# Fitting a minibinder to a nuclear transport factor 2 family protein

The binder covers a surface built from a hydrophobic pocket, lined by helix and strand residues, and neighbouring loops that carry arginines. This surface belongs to the target, a nuclear transport factor 2 family protein from a Chloroflexota bacterium.

Target sequence: MSVDDRLAILDRIARYSYAWDGRDSDAYAALFTEDGVFEVYTGGDEPVIHNEGRAAIHAWARSIHTGEDPGLRRHPPGEQTRHNQSGTIFDELGGDHARTRSMLLSARQGPDDAIPVPSTTGVYSDEWRRTPEGWRIARRTLRMDIPRAR

Starting minibinder, 65 residues: SNADYANVFDDAEGLDDEEFEEYLLEKIKELAKKKGLSELDVVRKIAQANFEYVGRILYVYEKNQ

In silico complex, binder last:
Amino acid sequence: MSVDDRLAILDRIARYSYAWDGRDSDAYAALFTEDGVFEVYTGGDEPVIHNEGRAAIHAWARSIHTGEDPGLRRHPPGEQTRHNQSGTIFDELGGDHARTRSMLLSARQGPDDAIPVPSTTGVYSDEWRRTPEGWRIARRTLRMDIPRAR
Amino acid sequence: SNADYANVFDDAEGLDDEEFEEYLLEKIKELAKKKGLSELDVVRKIAQANFEYVGRILYVYEKNQ
């Protein structure tokens, strides 16, 4: 276990948000392992989003960034988002694997917004693998904070 | 097929929060009937197709259960 491994993973976590918010779908997908998984839960047993494999993650991200898939709403032109991640903890850190959790607070600002508007809170739970190219996300699970029926 | 879910907000321009809530709830019922799916399944498909609005979509649905 080393400080360098922790710093490399923290750098990758930050790069995730810059890649997504910058509409750089190539850089976004490259953060995952080849067999990486991205999924989003909003309560309940089934994910709202479930992408298996870097190729699927790339296609999904590119469609949202560019609008080439009519089944996925394009990110509005002229809107800027910020997916702020903070409070990262290492639930596990081994020689070739890690588990982390990071809090998410996102905001957006479109052409009609005088100031940024808060959007999402949630927690990213991540599984990491060391690859020949460095640390990569094997699984990223976002659990969004949605009020639930009592 | 999935375009019906992605385009849900095309007719929601200019709605205030209460108008949007009513619109979305009626759209969920309409699509559930049209597609032969449960409302929960439709909500998930709308959220999947409109990822940048997942929180708002699900808040409206959960609030009204």
């Amino acid at each position: 276990m080393s400080v360098d491994d922790r710093l490399a993973i923290l750098d990758r976590i930050a790069r995730y948000s810059y890649a997504w918010d910058g509409r750089d779908s190539d850089a976004y997908a490259a953060l995952f392992t080849e067999d990486g998984v991205f999924e989003v839960y909003t309560g309940g047993d089934e994910p709202v989003i479930h992408n298996e494999g870097r190729a699927a993650i790339h296609a999904w991200a590119r469609s949202i960034h560019t609008g080439e898939d009519p089944g996925l709403r394009r990110h509005p032109p002229g809107e800027q988002t910020r997916h702020n991640q903070s409070g990262t903890i290492f639930d596990e850190l081994g020689g070739d694997h890690a588990r982390t959790r990071s809090m998410l607070l996102s905001a957006r600002q479109g052409p009609d917004d005088a100031i940024p508007v808060p959007s999402t809170t949630g927690v990213y739970s991540d599984e990491w693998r060391r690859t020949p190219e460095g640390w990569r996300i094997a699984r990223r699970t976002l659990r969004m904070d949605i009020p639930r029926a009592r | 097929s999935n375009a019906d879910y992605a385009n849900v907000f095309d007719d929601a321009e200019g709605l205030d929060d209460e108008e949007f809530e009513e619109y979305l709830l009626e759209k969920i019922k309409e699509l559930a009937k049209k597609k032969g799916l449960s409302e929960l399944d439709v909500v998930r498909k709308i959220a999947q197709a409109n990822f940048e609005y997942v929180g708002r979509i699900l808040y409206v649905y959960e609030k009204n259960q």

All structures and binding outcomes described here are computed, not measured. Each candidate applies its changes to the running best. Target residues are labelled as such; all others are the binder's.

## Candidate 1: Val54Ile/Gly55Ser

Problem: What happens when two neighbours in helix 4 each grow a little?

Solution: The candidate outperforms the starting design in silico and becomes the running best. Ile54 keeps valine's contact with target Met144 and also reaches target Ile49, while Ser55 only grazes the surface. The extra carbon plausibly fills hydrophobic space, though either change could be responsible.

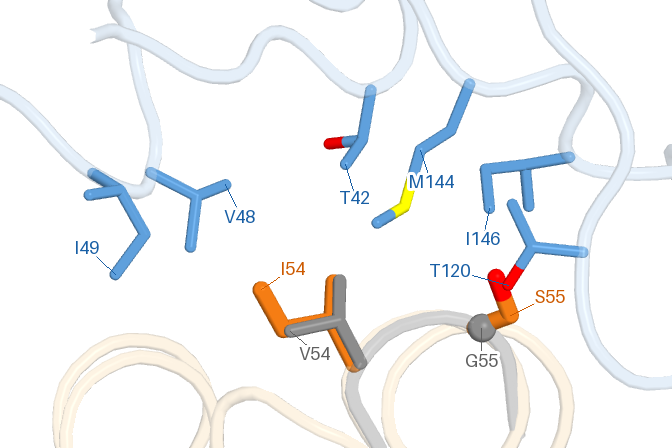
Val54Ile/Gly55Ser near target Ile49, Thr120 and Met144, with old side chains gray, new ones orange and target residues blue. Throughout, dashed lines are the polar contacts of just the one model drawn; the text follows the consensus of the predictions, so the two can differ.

## Candidate 2: Glu52Asp/Ile54Val

Problem: How does a shorter loop acid fare with valine restored at 54?

Solution: This pair underperforms the running best in silico. Position 52 trades a hydrogen bond with target Trp20 for a salt bridge with target Arg73, and approaches the like charge of target Glu79. Val54 loses target Ile49. Repulsion and poorer packing may both contribute.

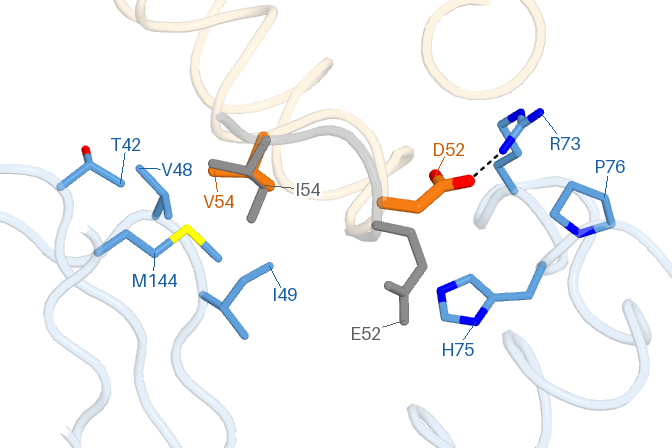
Glu52Asp/Ile54Val with target Ile49, Arg73 and Met144.

## Candidate 3: Asn50Arg/Glu52Lys/Ile54Phe

Problem: What do two positive loop residues and a ring in helix 4 do?

Solution: In silico, they underperform the running best. Lys52 pairs with target Glu79, but gives up the bond to target Trp20 and sits near target Arg108. Arg50 lies against target Arg73. Like charges may outweigh the contact Phe54 adds with target Val48.

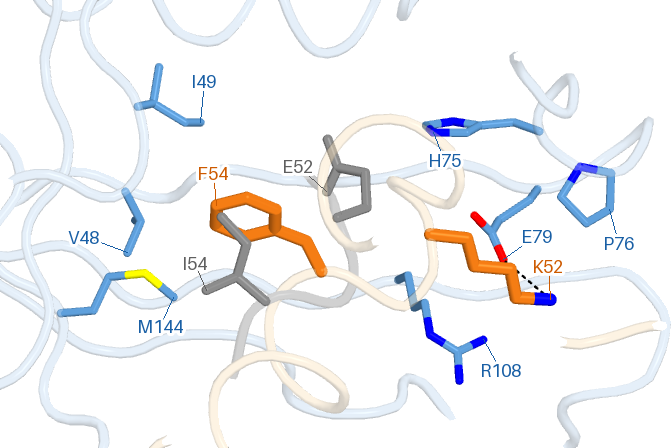
Glu52Lys/Ile54Phe with target Val48, Glu79 and Arg108.

## Candidate 4: Glu62Asp

Problem: Does shortening an acid late in helix 4 matter?

Solution: The candidate roughly matches the running best in silico and is not kept. Either acid only brushes the region around target Arg148, which may explain the indifference.

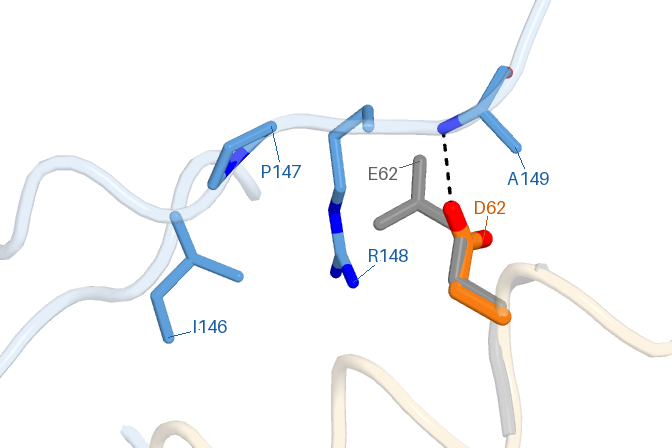
Glu62Asp beside target Arg148 and Ala149.

## Candidate 5: Asn2Asp

Problem: What follows from a negative charge at the start of helix 1?

Solution: Asp2 outperforms the running best in silico and is carried forward. It scarcely meets target Gly71, so its own contacts offer no explanation. Elsewhere, Gln48 gains target Trp60 and Leu58 gains target Met144. An acid can stabilize a helix's amino end, which may apply here.

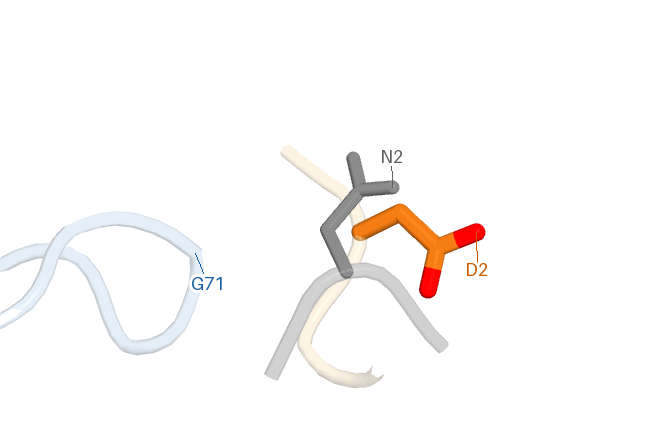
Asn2Asp beside target Gly71.

## Candidate 6: Ala3Trp

Problem: How does helix 1 respond to a large aromatic side chain?

Solution: It underperforms the running best by a wide margin in silico. Ala3 skims target Pro70 and Gly71; tryptophan rests on that glycine, while Leu58 loses target Met144. Bulk here may shift how the binder sits.

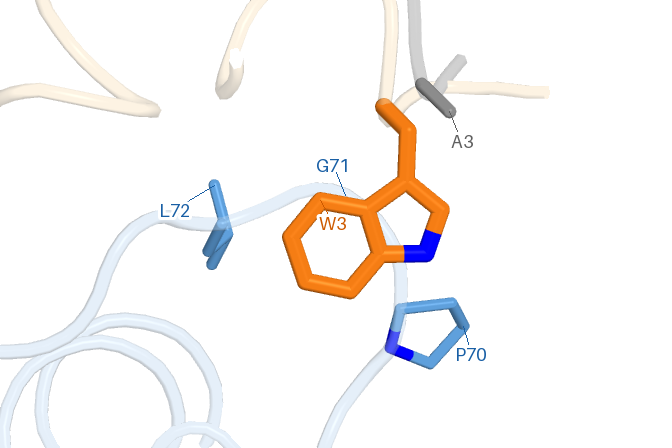
Ala3Trp with target Pro70, Gly71 and Leu72.

## Candidate 7: Phe9Met/Glu62Asp

Problem: What if Glu62Asp is combined with a flexible methionine in helix 1?

Solution: Together they outperform the running best in silico, and both stay. Met9, like phenylalanine, hardly reaches target Arg73. Glu62, in the current model, bonds to target Thr42 and Arg148; Asp62 instead hydrogen-bonds to the backbone of target Ala149. Glu62Asp alone is neutral in candidate 4, which hints at Met9, but the background differs.

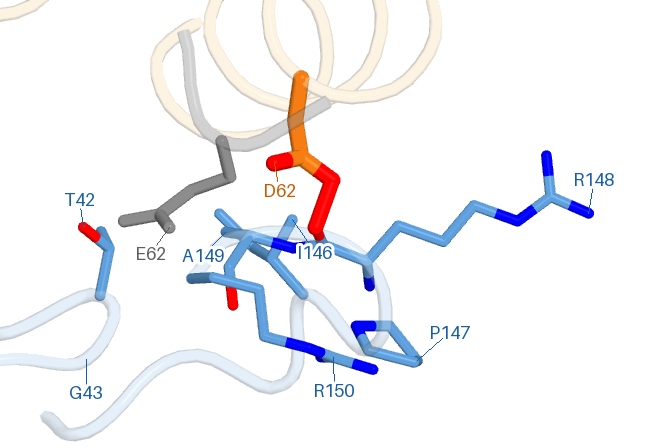
Glu62Asp with target Thr42, Arg148 and Ala149.

## Candidate 8: Ala49Ile/Tyr59Phe

Problem: What comes of adding bulk in helix 3 and removing a hydroxyl in helix 4?

Solution: The result greatly underperforms the running best in silico. Ile49 loses alanine's backbone-to-backbone hydrogen bond with target Arg73, and the ring at 59 moves from target Arg148 to target Ile146 and Pro147. Isoleucine may hold the backbones apart, although its effect is not isolated.

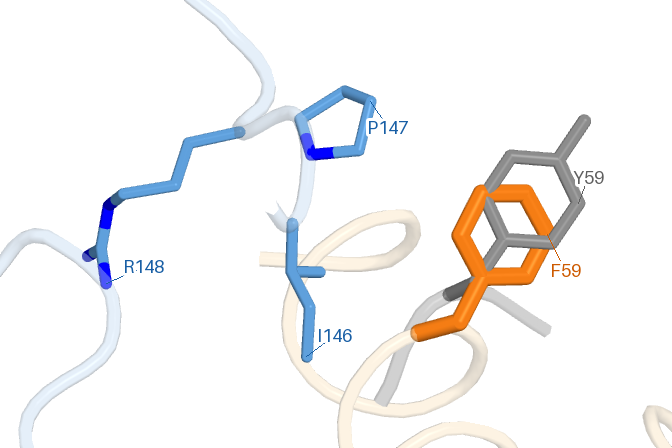
Tyr59Phe with target Ile146, Pro147 and Arg148.

## Candidate 9: Ala6Leu/Ile54Leu

Problem: How do leucines fare at these sites in helices 1 and 4?

Solution: In silico, the pair heavily underperforms the running best. Position 6 shifts from target Gly71 and Leu72 to target Leu72 and Arg73. Leu54 keeps isoleucine's partners, but Phe51 loses target Phe38. Either new shape could disturb the fit in the pocket.

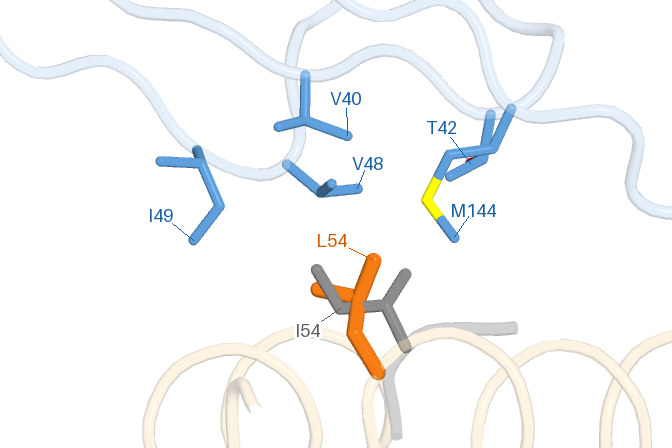
Ile54Leu with target Val48, Ile49 and Met144.

## Candidate 10: Ala49Asp/Leu58Asp

Problem: What happens when acids replace nonpolar residues in helices 3 and 4?

Solution: This candidate severely underperforms the running best in silico, and its placement on the target is too uncertain to describe. Beforehand, Ala49 bonds to the backbone of target Arg73 and Leu58 covers target Thr42 and Ile146. Burying a charge at either site is probably costly.

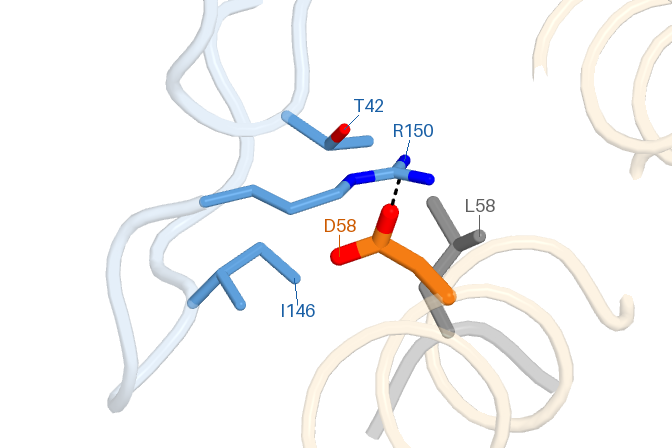
Leu58Asp with target Thr42 and Ile146.

## Candidate 11: Ser1Gln/Ile54Tyr

Problem: What do a longer first residue and a tyrosine in helix 4 bring?

Solution: They underperform the running best sharply in silico. Gln1 makes only glancing contact, where serine has no steady partner. Tyr54 leaves target Ile49 and Met144 and meets target Thr42, suggesting that the polar ring fits isoleucine's space poorly.

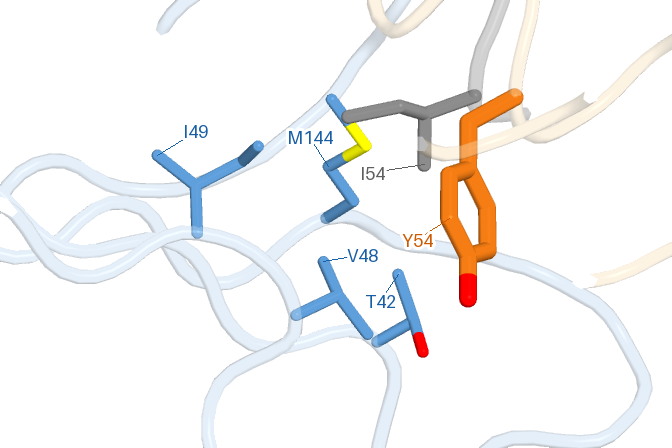
Ile54Tyr with target Thr42, Val48, Ile49 and Met144.

## Candidate 12: Asn50Trp

Problem: How does an indole compare with a small amide in the loop after helix 3?

Solution: Trp50 underperforms the running best by far in silico. Both residues lie against target Arg73, but Asp10 now loses its packing there, and Arg44 loses its bond to the backbone of target Pro47. The larger ring may displace other parts of the interface.

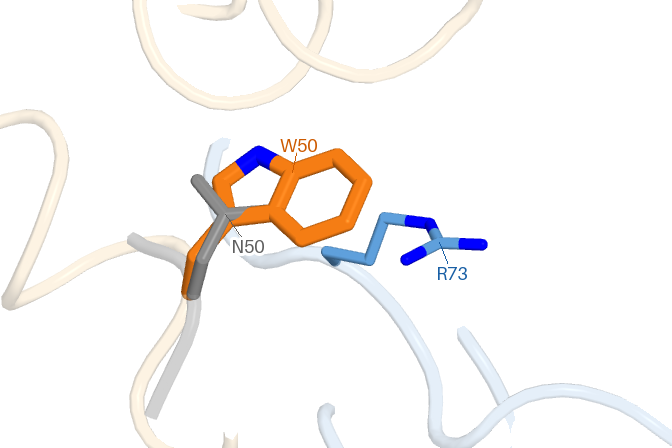
Asn50Trp beside target Arg73.

## Candidate 13: Lys33Glu/Phe51Tyr/Tyr53Asp

Problem: What results from reversing a charge in helix 2 while adding a hydroxyl and an acid to the loop?

Solution: The trio outperforms the running best in silico and replaces it. Where Tyr53 simply leans on target Arg73 and Arg108, Asp53 forms salt bridges with both. Tyr51 keeps phenylalanine's pocket contacts, and position 33 has no steady partner either way. Charge pairing is the likeliest explanation, though no change is tested alone.

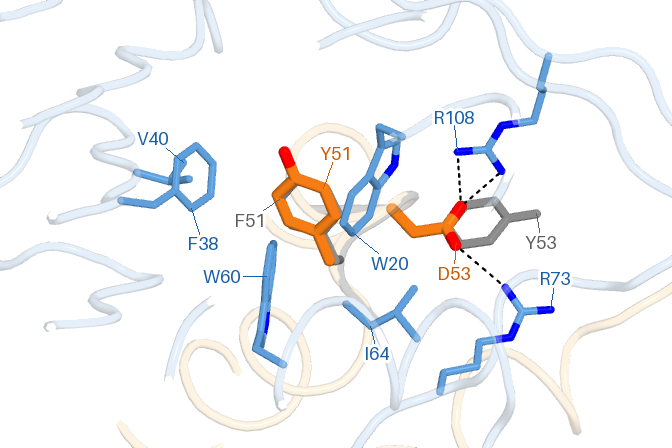
Phe51Tyr/Tyr53Asp with target Trp20, Phe38, Trp60, Arg73 and Arg108.

## Candidate 14: Ile54Leu

Problem: Does moving the branch point of this helix 4 side chain matter on its own?

Solution: Leucine drastically underperforms the running best in silico. It retains target Val48 and Met144 but loses target Ile49. That contact survives in candidate 9, so the safer inference is that isoleucine's overall shape suits this strand surface.

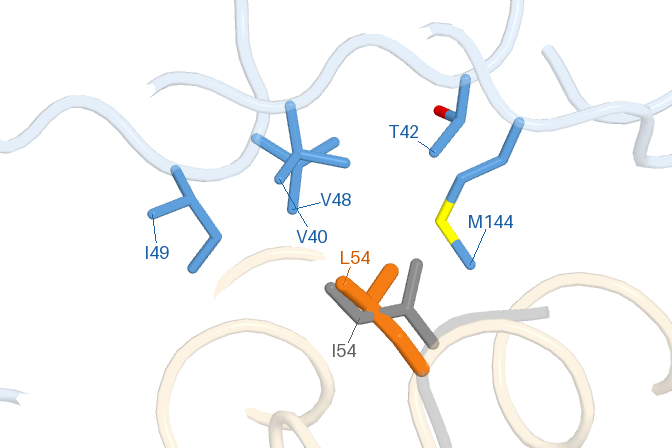
Ile54Leu among target Val48, Ile49 and Met144.

## Candidate 15: Ala3Leu/Asn64Val

Problem: What do more hydrophobic residues near both ends of the binder do?

Solution: In silico, they underperform the running best by a large margin. Leu3 touches target Pro70 as alanine does, and position 64 stays without a steady partner. However, Ala6 loses target Leu72 and Arg73. As with tryptophan, bulk at 3 may unsettle the fit.

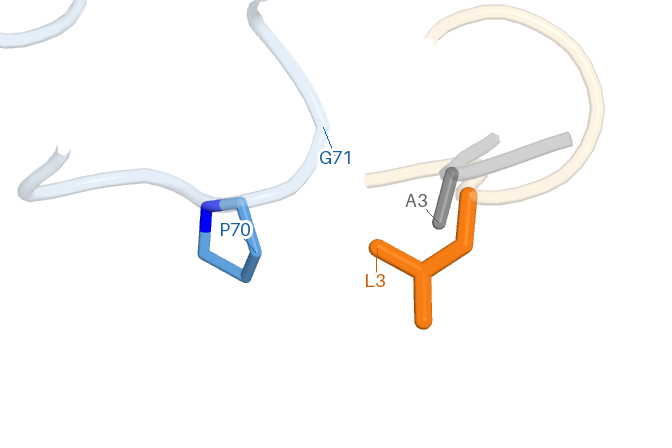
Ala3Leu beside target Pro70 and Gly71.

## Candidate 16: Asp10Gln/Asn50Glu/Ser55His

Problem: What if a negative charge moves from helix 1 to the loop, and helix 4 gains a histidine?

Solution: The combination greatly underperforms the running best in silico. A salt bridge with target Arg73 passes from position 10 to Glu50. His55 keeps serine's hydrogen bond to target Thr120 but exchanges target Ile146 for target Met144. Ala3 and Met9 also lose contacts, and no single cause stands out.

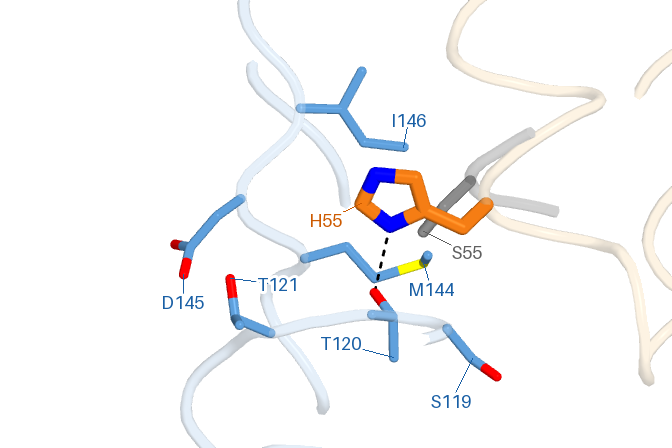
Ser55His with target Thr120, Met144 and Ile146.

## Candidate 17: Ala6Ile/Tyr59Trp

Problem: How does the design respond to larger side chains in helices 1 and 4?

Solution: It heavily underperforms the running best in silico. Ile6 keeps alanine's partners, target Gly71, Leu72 and Arg73, while Trp59 settles more firmly than tyrosine on target Ile146. Ala3 loses target Pro70. These contacts explain little, though crowding at 6 would also fit candidate 9.

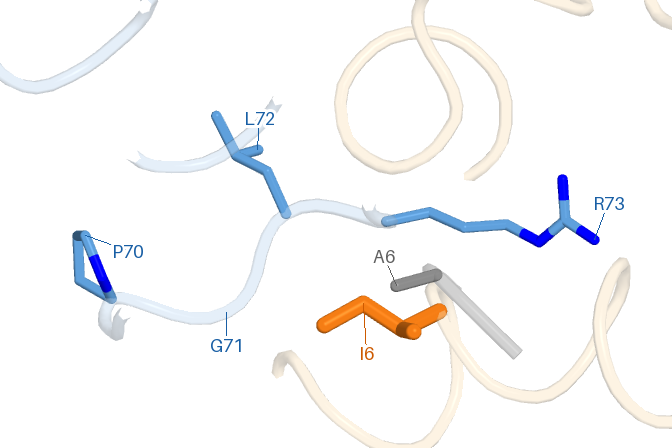
Ala6Ile with target Gly71, Leu72 and Arg73.

## Candidate 18: Asp10Trp/Lys63Asp

Problem: What follows when a helix 1 acid becomes aromatic and a helix 4 charge is reversed?

Solution: The candidate is about level with the running best in silico and is set aside. Trp10 gives up the salt bridge to target Arg73 and spreads over target Arg73, Arg74 and Pro76, perhaps compensating. Asp63 only skirts the target.

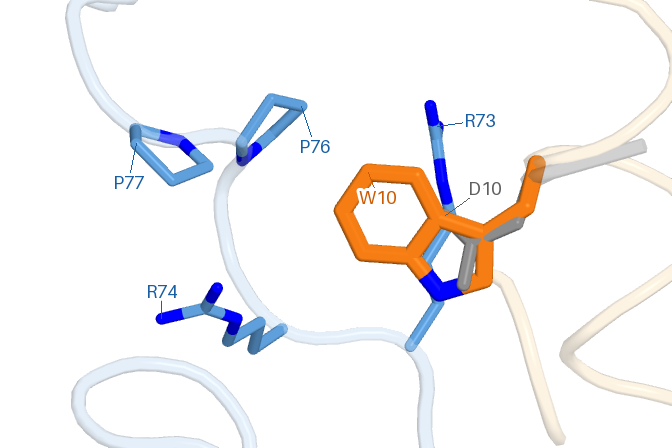
Asp10Trp with target Arg73, Arg74 and Pro76.

## Candidate 19: Asp10Ser/Leu58Val

Problem: What is the effect of smaller side chains in helices 1 and 4?

Solution: Performance in silico is essentially unchanged, so the running best stands. Ser10 cannot form aspartate's salt bridge with target Arg73, and Val58 keeps leucine's contacts with target Thr42 and Ile146. That bridge appears dispensable, possibly because Asp53 pairs with the same arginine.

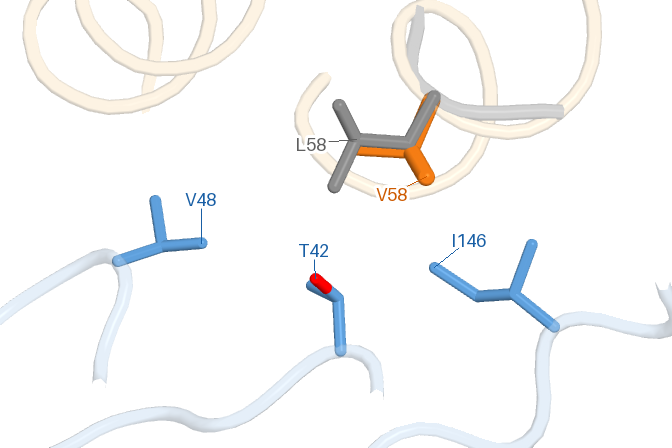
Leu58Val with target Thr42 and Ile146.

## The resulting design

Candidate 13 is the overall best and far outperforms the starting design in silico, with a confidently predicted interface. It carries Asn2Asp/Phe9Met/Lys33Glu/Phe51Tyr/Tyr53Asp/Val54Ile/Gly55Ser/Glu62Asp.

Final sequence: SDADYANVMDDAEGLDDEEFEEYLLEKIKELAEKKGLSELDVVRKIAQANYEDISRILYVYDKNQ

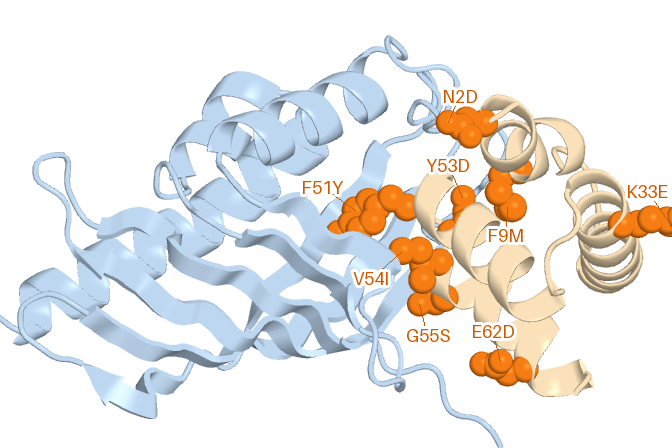
The whole final complex, with the target pale blue, the binder pale orange and side chains that differ from the start as orange spheres.

## What this target wants from a binder

The predictions favor a closely fitted hydrophobic centre. An aromatic residue at 51 occupies the pocket of target Trp20, Phe38, Ile49, Trp60 and Ile64. Isoleucine at 54 covers target Val48, Ile49 and Met144, and leucine or valine at 58 meets target Thr42 and Ile146.

Around this centre, they favor polar partners: Asp53 for target Arg73 and Arg108, Glu52 for target Trp20, and Ser55 for target Thr120. Alanines at 3, 6 and 49 appear to let the binder approach the loop from target Pro70 to Arg73. An acid at 2 helps in silico despite little contact, while position 10 seems comparatively tolerant.

The predictions argue most directly against tryptophan at 3 or 50 and leucine at 54. Combined changes also suggest avoiding other replacements for Ile54, bulk at 6 or 49, acids at 49 or 58, and positive charges near the target's arginines.